Q: The target is a membrane lipoprotein from unclassified Caudoviricetes: MLPNLQKSYPVLISSVLLGCGNPVILSESYSTEQQAVVRFLKDNIITLKILTSQQEMLGWVLKCGDGFKHTVAEVGGLSNILTPPKVSGCKVSALVHTHPRVPKGYTVDFFSEEDIKTTYRWNSYILSQENCNIRFGSKLKNRDGTLLGKLKFCK

The starting minibinder is: MEDLMRKKRFSEFPPEAQAEILELMKETDEKIAELKEEAKTNPEARAFLKSLLKRIKFPPYMYAPEKKR

Backbone model:
């Protein structure tokens, strides 16, 4: 095993912008919503590790025919979550976003009040970067959701 | 409830938590500096850095001390 593992930086794909807005850039197709969510996080792992603590990433999973595709990551506060993407032939299936690392004695592992509202519009996934936990929520009545597991490559 | 952290100002954290927030900010700065150094010789790192800097919201830290204008 070579001690200095070769780094692989994700290719950030730029496409020709169409019309009066930014085009929606989609991933390859995945078999399930959860696969697309995990792949979104994996494809943006370097961004997650660099930002480590202080900003959130957000992405969408769309069902396009029989498969699921994720968008590119947006970085910034939740105030930037204004409008789900519109893509012909696809329907929004899920929202995925991350919660930054926090000081000891505090937690952001769970859905916020605003996050709970999103679970009534879409399946919602959160990654806690502090504990690398992925939680799933749908029509939640409380903050807990369902713990799906741990994202080993989060840190 | 515990989610108040998303609205919590830096000054509202106890001193121990403030120190941890500053350390997390330092970690981010150091990682960006490492990326900048790698970008001098690695074209993939250079392209990634340029894209990342365009996508970072300013200010880059949720809980950083507020600066006066």
């Amino acid at each position: 095993m070579l001690p200095n593992l070769q780094k692989s930086y994700p290719v950030l794909i730029s496409s020709v912008l169409l019309g009066c807005g930014n085009p929606v850039i989609l991933s390859e197709s995945y078999s399930t919503e959860q696969q697309a969510v995990v792949r979104f996080l994996k494809d943006n792992i370097i961004t997650l590790k660099i930002l480590t603590s202080q900003q959130e990433m957000l992405g969408w999973v769309l069902k396009c025919g029989d498969g699921f595709k994720h968008t590119v990551a947006e970085v910034g506060g939740l105030s930037n979550i204004l409008t789900p993407p519109k893509v012909s032939g696809c329907k929004v299936s899920a929202l995925v976003h991350t919660h930054p690392r926090v000081p000891k004695g505090y937690t952001v592992d769970f859905f916020s009040e605003e996050d709970i509202k999103t679970t009534y519009r879409w399946n919602s996934y959160i990654l806690s970067q502090e504990n690398c936990n992925i939680r799933f929520g749908s029509k939640l009545k409380n903050r807990d959701g369902t713990l799906l597991g741990k994202l080993k490559f989060c840190k | 409830m515990e989610d108040l952290m998303r609205k919590k100002r830096f000054s509202e954290f106890p001193p121990e938590a403030q120190a941890e927030i500053l350390e997390l900010m330092k970690e981010t700065d150091e990682k960006i500096a490492e990326l900048k150094e790698e970008a001098k010789t690695n074209p993939e790192a250079r392209a990634f850095l340029k894209s990342l800097l365009k996508r970072i919201k300013f200010p880059p830290y949720m809980y950083a001390p507020e600066k006066k204008r």

A: All structures and binding effects here are computed, not measured, and may be mistaken.

Q: The first mutant has E20→F and F48→M. Binder E20, in helix 1, touches target P103 and K104, hydrogen-bonding to the latter's backbone. F48, in helix 2, lies against target Y9, P10, I46 and I50. What happens?

A: Predicted binding is essentially unchanged, so the parent sequence stays. F20 trades the hydrogen bond for contact with target V102, while M48 keeps only Y9 and I46. Gains and losses may cancel.

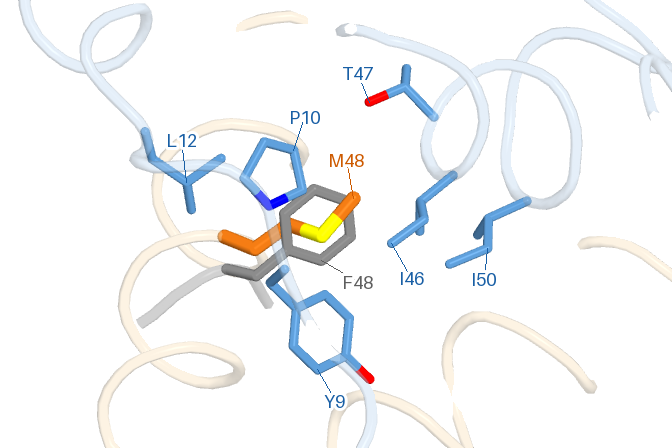
F48→M near target Y9, I46 and I50, with the old side chain gray, the new orange and target residues blue. Throughout, dashed lines are the polar contacts of just the one model drawn; some don't hold up in repeat predictions, and the text doesn't count them.

Q: What about Y63→T, in strand 2, with P65→K, in the following loop? Y63 grazes target Q54 and V102; P65 has no lasting contact.

A: The calculation favors this mutant, which becomes the parent sequence. Neither new residue holds the target, but binder D3, L4 and M5 gain contacts with target T107, V108 and R143, respectively. The benefit may be indirect.

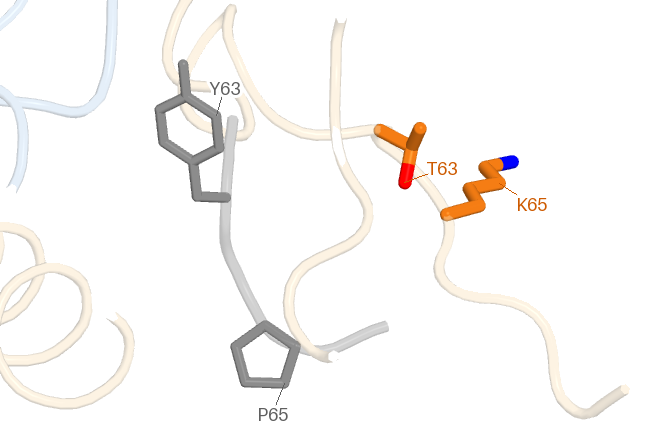
Y63→T and P65→K, with no target residue close enough to draw.

Q: And A64→V with E66→P, along that same stretch, where neither original residue engages the target?

A: The pair is predicted to impair binding and is dropped. Neither replacement reaches the target, and binder I32 loses target I50. The contacts offer no clear explanation.

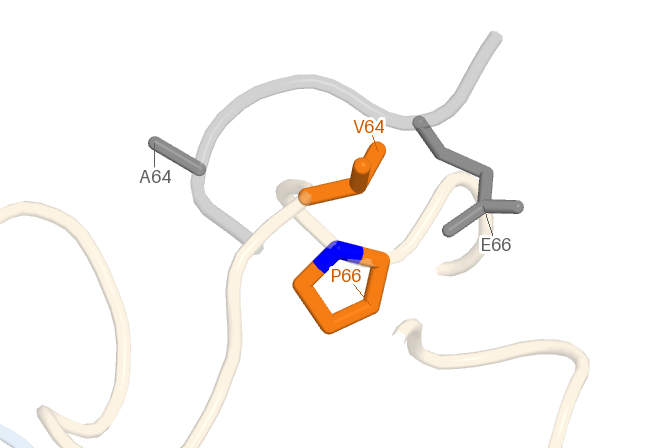
A64→V and E66→P, with no target residue within drawing range.

Q: Next come P14→I, E38→F and K57→S. Loop residues P14 and K57 brush target Y106 and touch target Q55, respectively. E38, in helix 1, hydrogen-bonds to target Y9.

A: This mutant is disfavored by the calculation. F38 touches target M1 and Y9 but cannot make the hydrogen bond, and I14 and S57 only skim the target. Losing that polar contact may contribute.

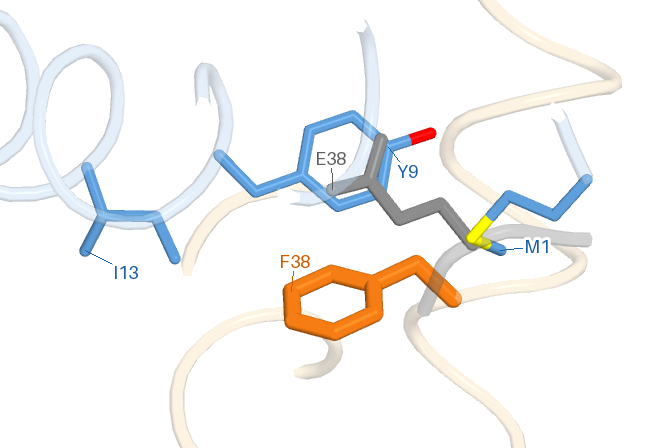
E38→F beside target M1, Y9 and I13.

Q: How do E34→H, in helix 1, and F58→K, in a loop, fare? E34 has no stable contact, and F58 just reaches target Q54.

A: They are predicted to impair binding. Neither new side chain engages the target, and binder K31 and I32 lose contact with target K49 and I50, respectively. Phenylalanine may have helped support the binder's own fold.

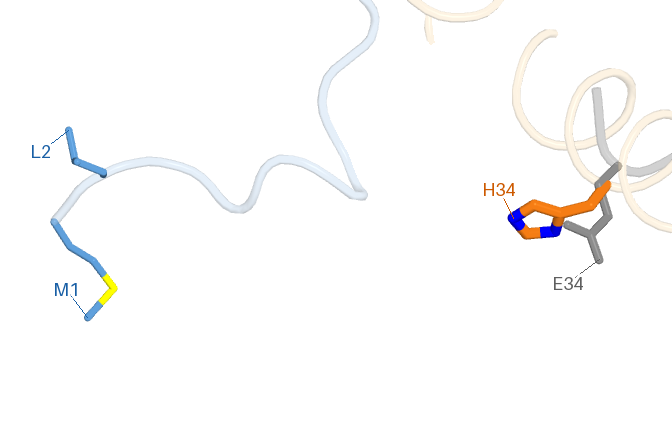
E34→H near target M1 and L2.

Q: Consider D3→N, F13→K and A45→R. Loop residue D3 touches target T107 and forms a salt bridge with R143. F13, also in a loop, meets target Y106, and A45, in helix 2, meets target Y9.

A: The calculation strongly disfavors them and yields no reliable complex. Removing the salt bridge's negative charge could hurt, as could putting long, charged side chains at nonpolar contacts.

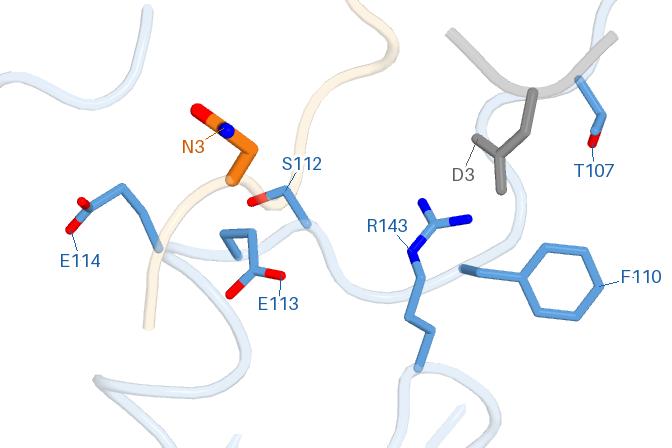
D3→N near target T107, S112 and R143.

Q: What of the loop swaps E2→Y and K57→L? E2 forms backbone hydrogen bonds with target G105 and T107 and touches Y106; K57 rests against target Q55.

A: Binding is predicted to be impaired. Y2 reaches target E56, H99, P100, V102 and V108, and L57 keeps Q55. However, binder L4 loses its backbone pairing with target T107, so the ring may win contacts at a neighbor's expense.

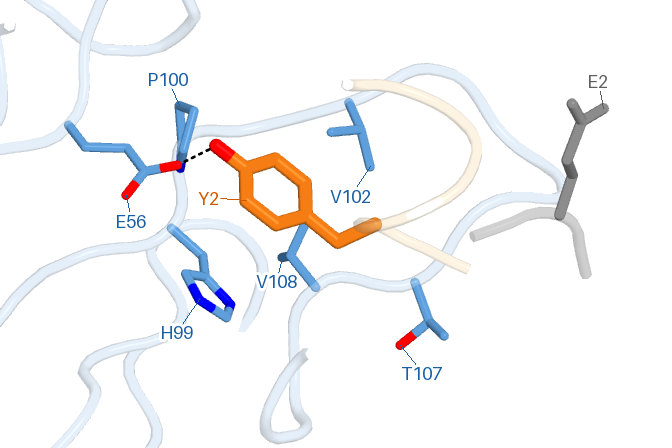
E2→Y among target E56, H99, P100 and V108.

Q: Take K31→I with Y61→W. K31, in helix 1, touches target K49 and I50 and hydrogen-bonds to the K49 backbone. Y61, in strand 2, lies on target P100, V102 and P103.

A: A large impairment of binding is predicted, with no trustworthy placement. Isoleucine cannot supply lysine's hydrogen bond, and tryptophan may be too bulky; either could be responsible.

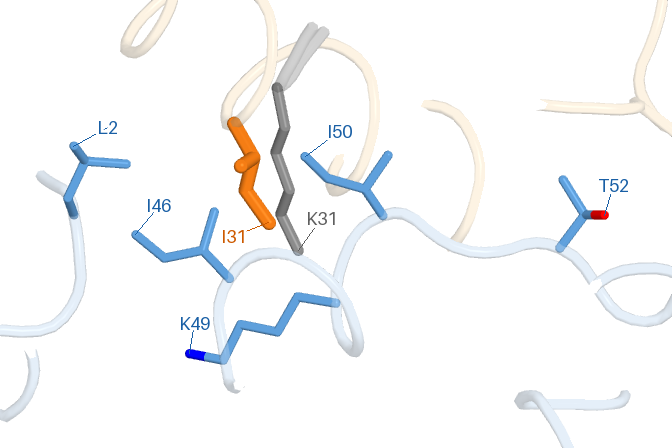
K31→I near target K49, I50 and T52.

Q: And K31→M, at that same contact with target K49 and I50, alongside K8→M? K8, in strand 1, grazes target Y106.

A: The calculation disfavors this pair. M31 keeps both neighbors and adds target L2 and P3, but lacks the hydrogen bond; M8 makes no lasting contact. Both nonpolar replacements at 31 fit a preference for lysine, though neither appears alone.

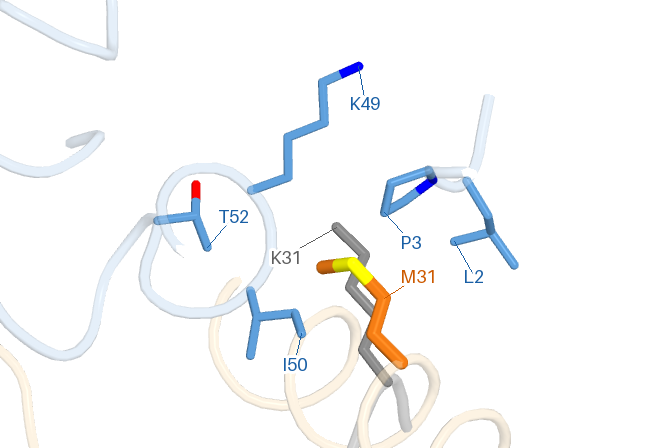
K31→M beside target L2, P3, K49 and I50.

Q: What follows from P59→M and P60→E? In this loop, P59 touches target S53, and P60 touches target E56 and P100.

A: The swaps are predicted to impair binding. M59 meets target G76 instead, E60 holds nothing, and binder Y61 loses target P100. The rigid prolines probably help shape the loop.

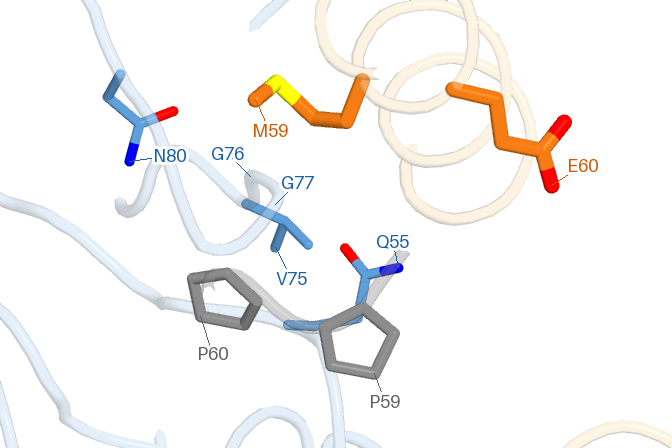
P59→M and P60→E near target Q55, V75 and G76.

Q: Now D3→R, L24→N and T63→F. D3 pairs with target R143; L24, in helix 1, contacts target S53, R101 and V102; T63 is clear of the target.

A: This combination is disfavored by the calculation. The binder shifts, and R3 finds a salt bridge with target D144. N24 retains only target S53, and F63 stays unengaged. The new charge pair may not repay leucine's lost nonpolar contacts.

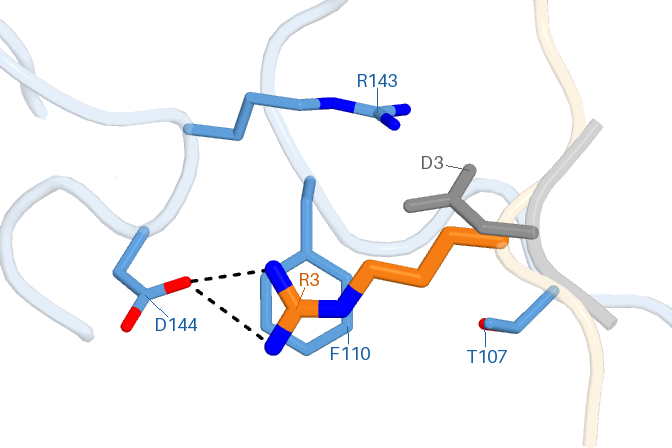
D3→R near target F110, R143 and D144.

Q: What about L4→F, F13→L and E20→L? Loop residue L4 touches target V102, Y106 and V108 and pairs with the T107 backbone. F13 meets target Y106, and E20 meets target P103 and K104.

A: They are strongly disfavored by the calculation, which cannot place the binder confidently. All three alter the fit against one target loop. Since E20→F was tolerated in another pairing, the shape changes at 4 and 13 are plausible suspects.

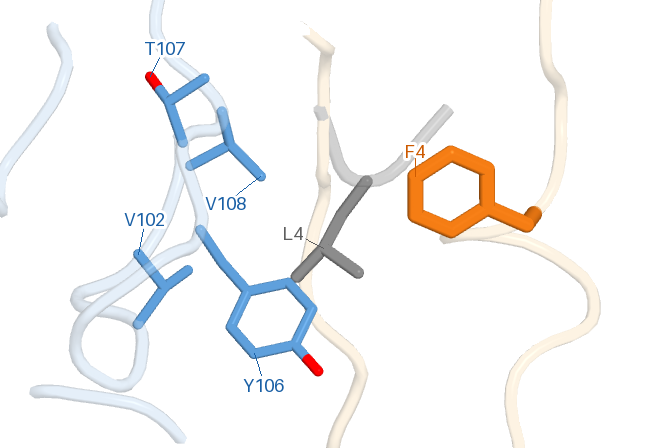
L4→F near target V102, Y106 and V108.

Q: Consider E2→D, R55→Q and I56→M. E2 pairs with the target backbone at G105 and T107. R55, in helix 2, touches target V75 and makes a backbone hydrogen bond to target Q55. Loop residue I56 skims target Q54 and Q55.

A: These are predicted to improve binding, and all enter the parent sequence. Binder Q55 hydrogen-bonds to the backbone of target V75, M56 settles against target L51 and Q55, and D2 touches target T107. A neutral amide and a flexible nonpolar neighbor may fit this patch better.

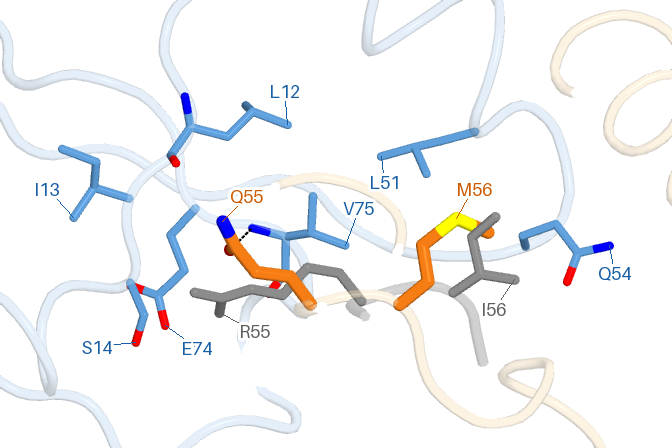
R55→Q and I56→M near target L51, Q54 and V75.

Q: How about E38→Q with L52→W? E38 hydrogen-bonds to target Y9, while L52, in helix 2, nestles among target L12, I50 and L51.

A: The pair is predicted to impair binding severely, leaving no dependable model of the complex. Tryptophan may overfill leucine's hydrophobic niche, and glutamine removes the charge beside the tyrosine hydroxyl.

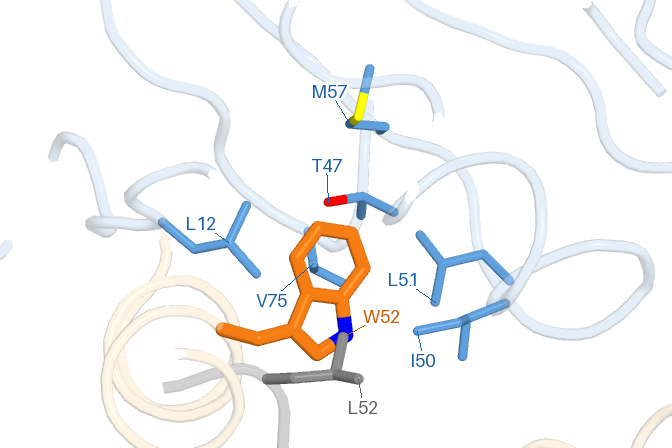
L52→W among target L12, I50 and L51.

Q: And A64→V, in strand 2, with K67→L, in the tail? Neither original residue holds the target.

A: This mutant is favored by the calculation and becomes the parent sequence. The binder repositions: V64 meets target Y106 and V108, while L67 lies along target G105, Y106 and T107, pairing with the G105 backbone. Added nonpolar surface probably suits this loop. A64→V was disfavored alongside E66→P, so context appears to matter.

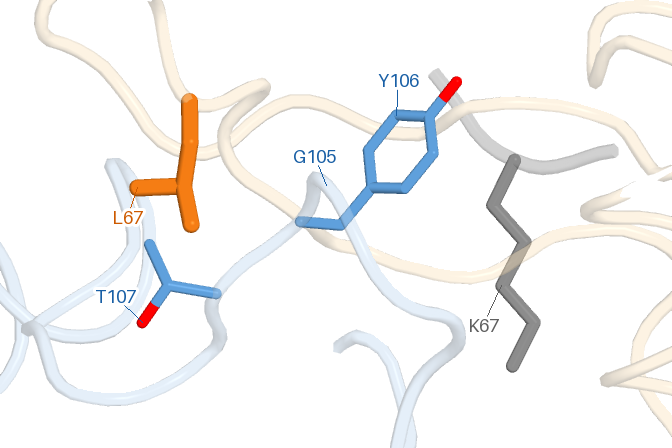
K67→L beside target G105, Y106 and T107.

Q: What do E27→D and E44→H do? E27, in helix 1, forms a salt bridge with target R101. E44, in helix 2, brushes target K7 and Y9.

A: The calculation disfavors them heavily. The binder shifts, with D27 only grazing target Q54 and H44 touching target D43. Aspartate keeps the charge but may be too short to reach the arginine.

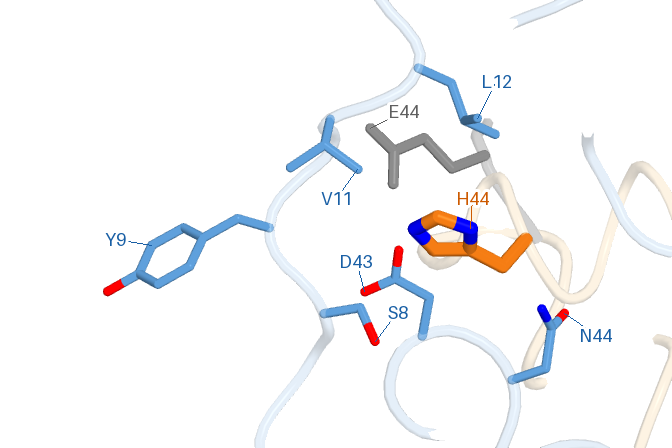
E44→H near target Y9, D43 and N44.

Q: Take M5→I, E38→D and E66→P. Loop residue M5 touches target V108, F110 and S112; E38 hydrogen-bonds to and lies against target Y9; E66, in the tail, touches target Y106.

A: Binding is predicted to be greatly impaired. I5 loses target V108, D38 keeps only the hydrogen bond, and P66 skims target G105 and Y106. Shorter side chains may give up useful packing, and proline may constrain the tail.

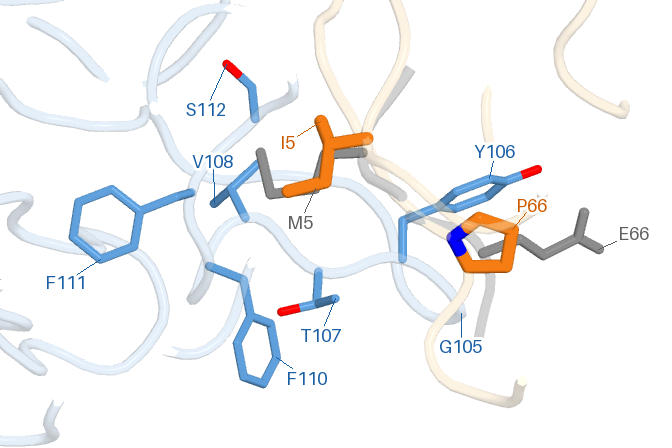
M5→I and E66→P near target Y106, V108 and F110.

Q: Which design comes out best?

A: The one carrying E2→D, R55→Q, I56→M, Y63→T, A64→V, P65→K and K67→L, which the calculation favors far above the start: MDDLMRKKRFSEFPPEAQAEILELMKETDEKIAELKEEAKTNPEARAFLKSLLKQMKFPPYMTVKELKR

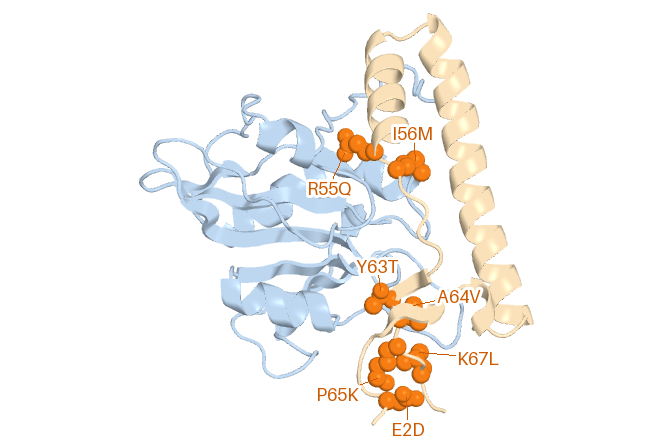
The final complex, target pale blue and binder pale orange, with changed side chains as orange spheres.

Q: What does this target want from a binder?

A: The swaps come in groups, so individual preferences are inferences. The predictions favor nonpolar side chains along the target loop from V102 to F110, supplied by binder M5, F13, L24, V64 and L67, with tail backbone hydrogen bonds to target G105 and T107. They also favor binder F48 and L52 against the hydrophobic patch around target L12 and I50, though methionine at 48 seems tolerable, and methionine at 56 beside target Q55.

Among polar binder residues, they favor full-length glutamates at 27 and 38, for target R101 and Y9, aspartate at 3 near target R143, lysine at 31 by target I50, and glutamine at 55 for the target V75 backbone.

They disfavor mutants that shorten those glutamates, put tryptophan at 52 or 61, place charges at 13 and 45, replace the prolines at 59 and 60, or add one at 66.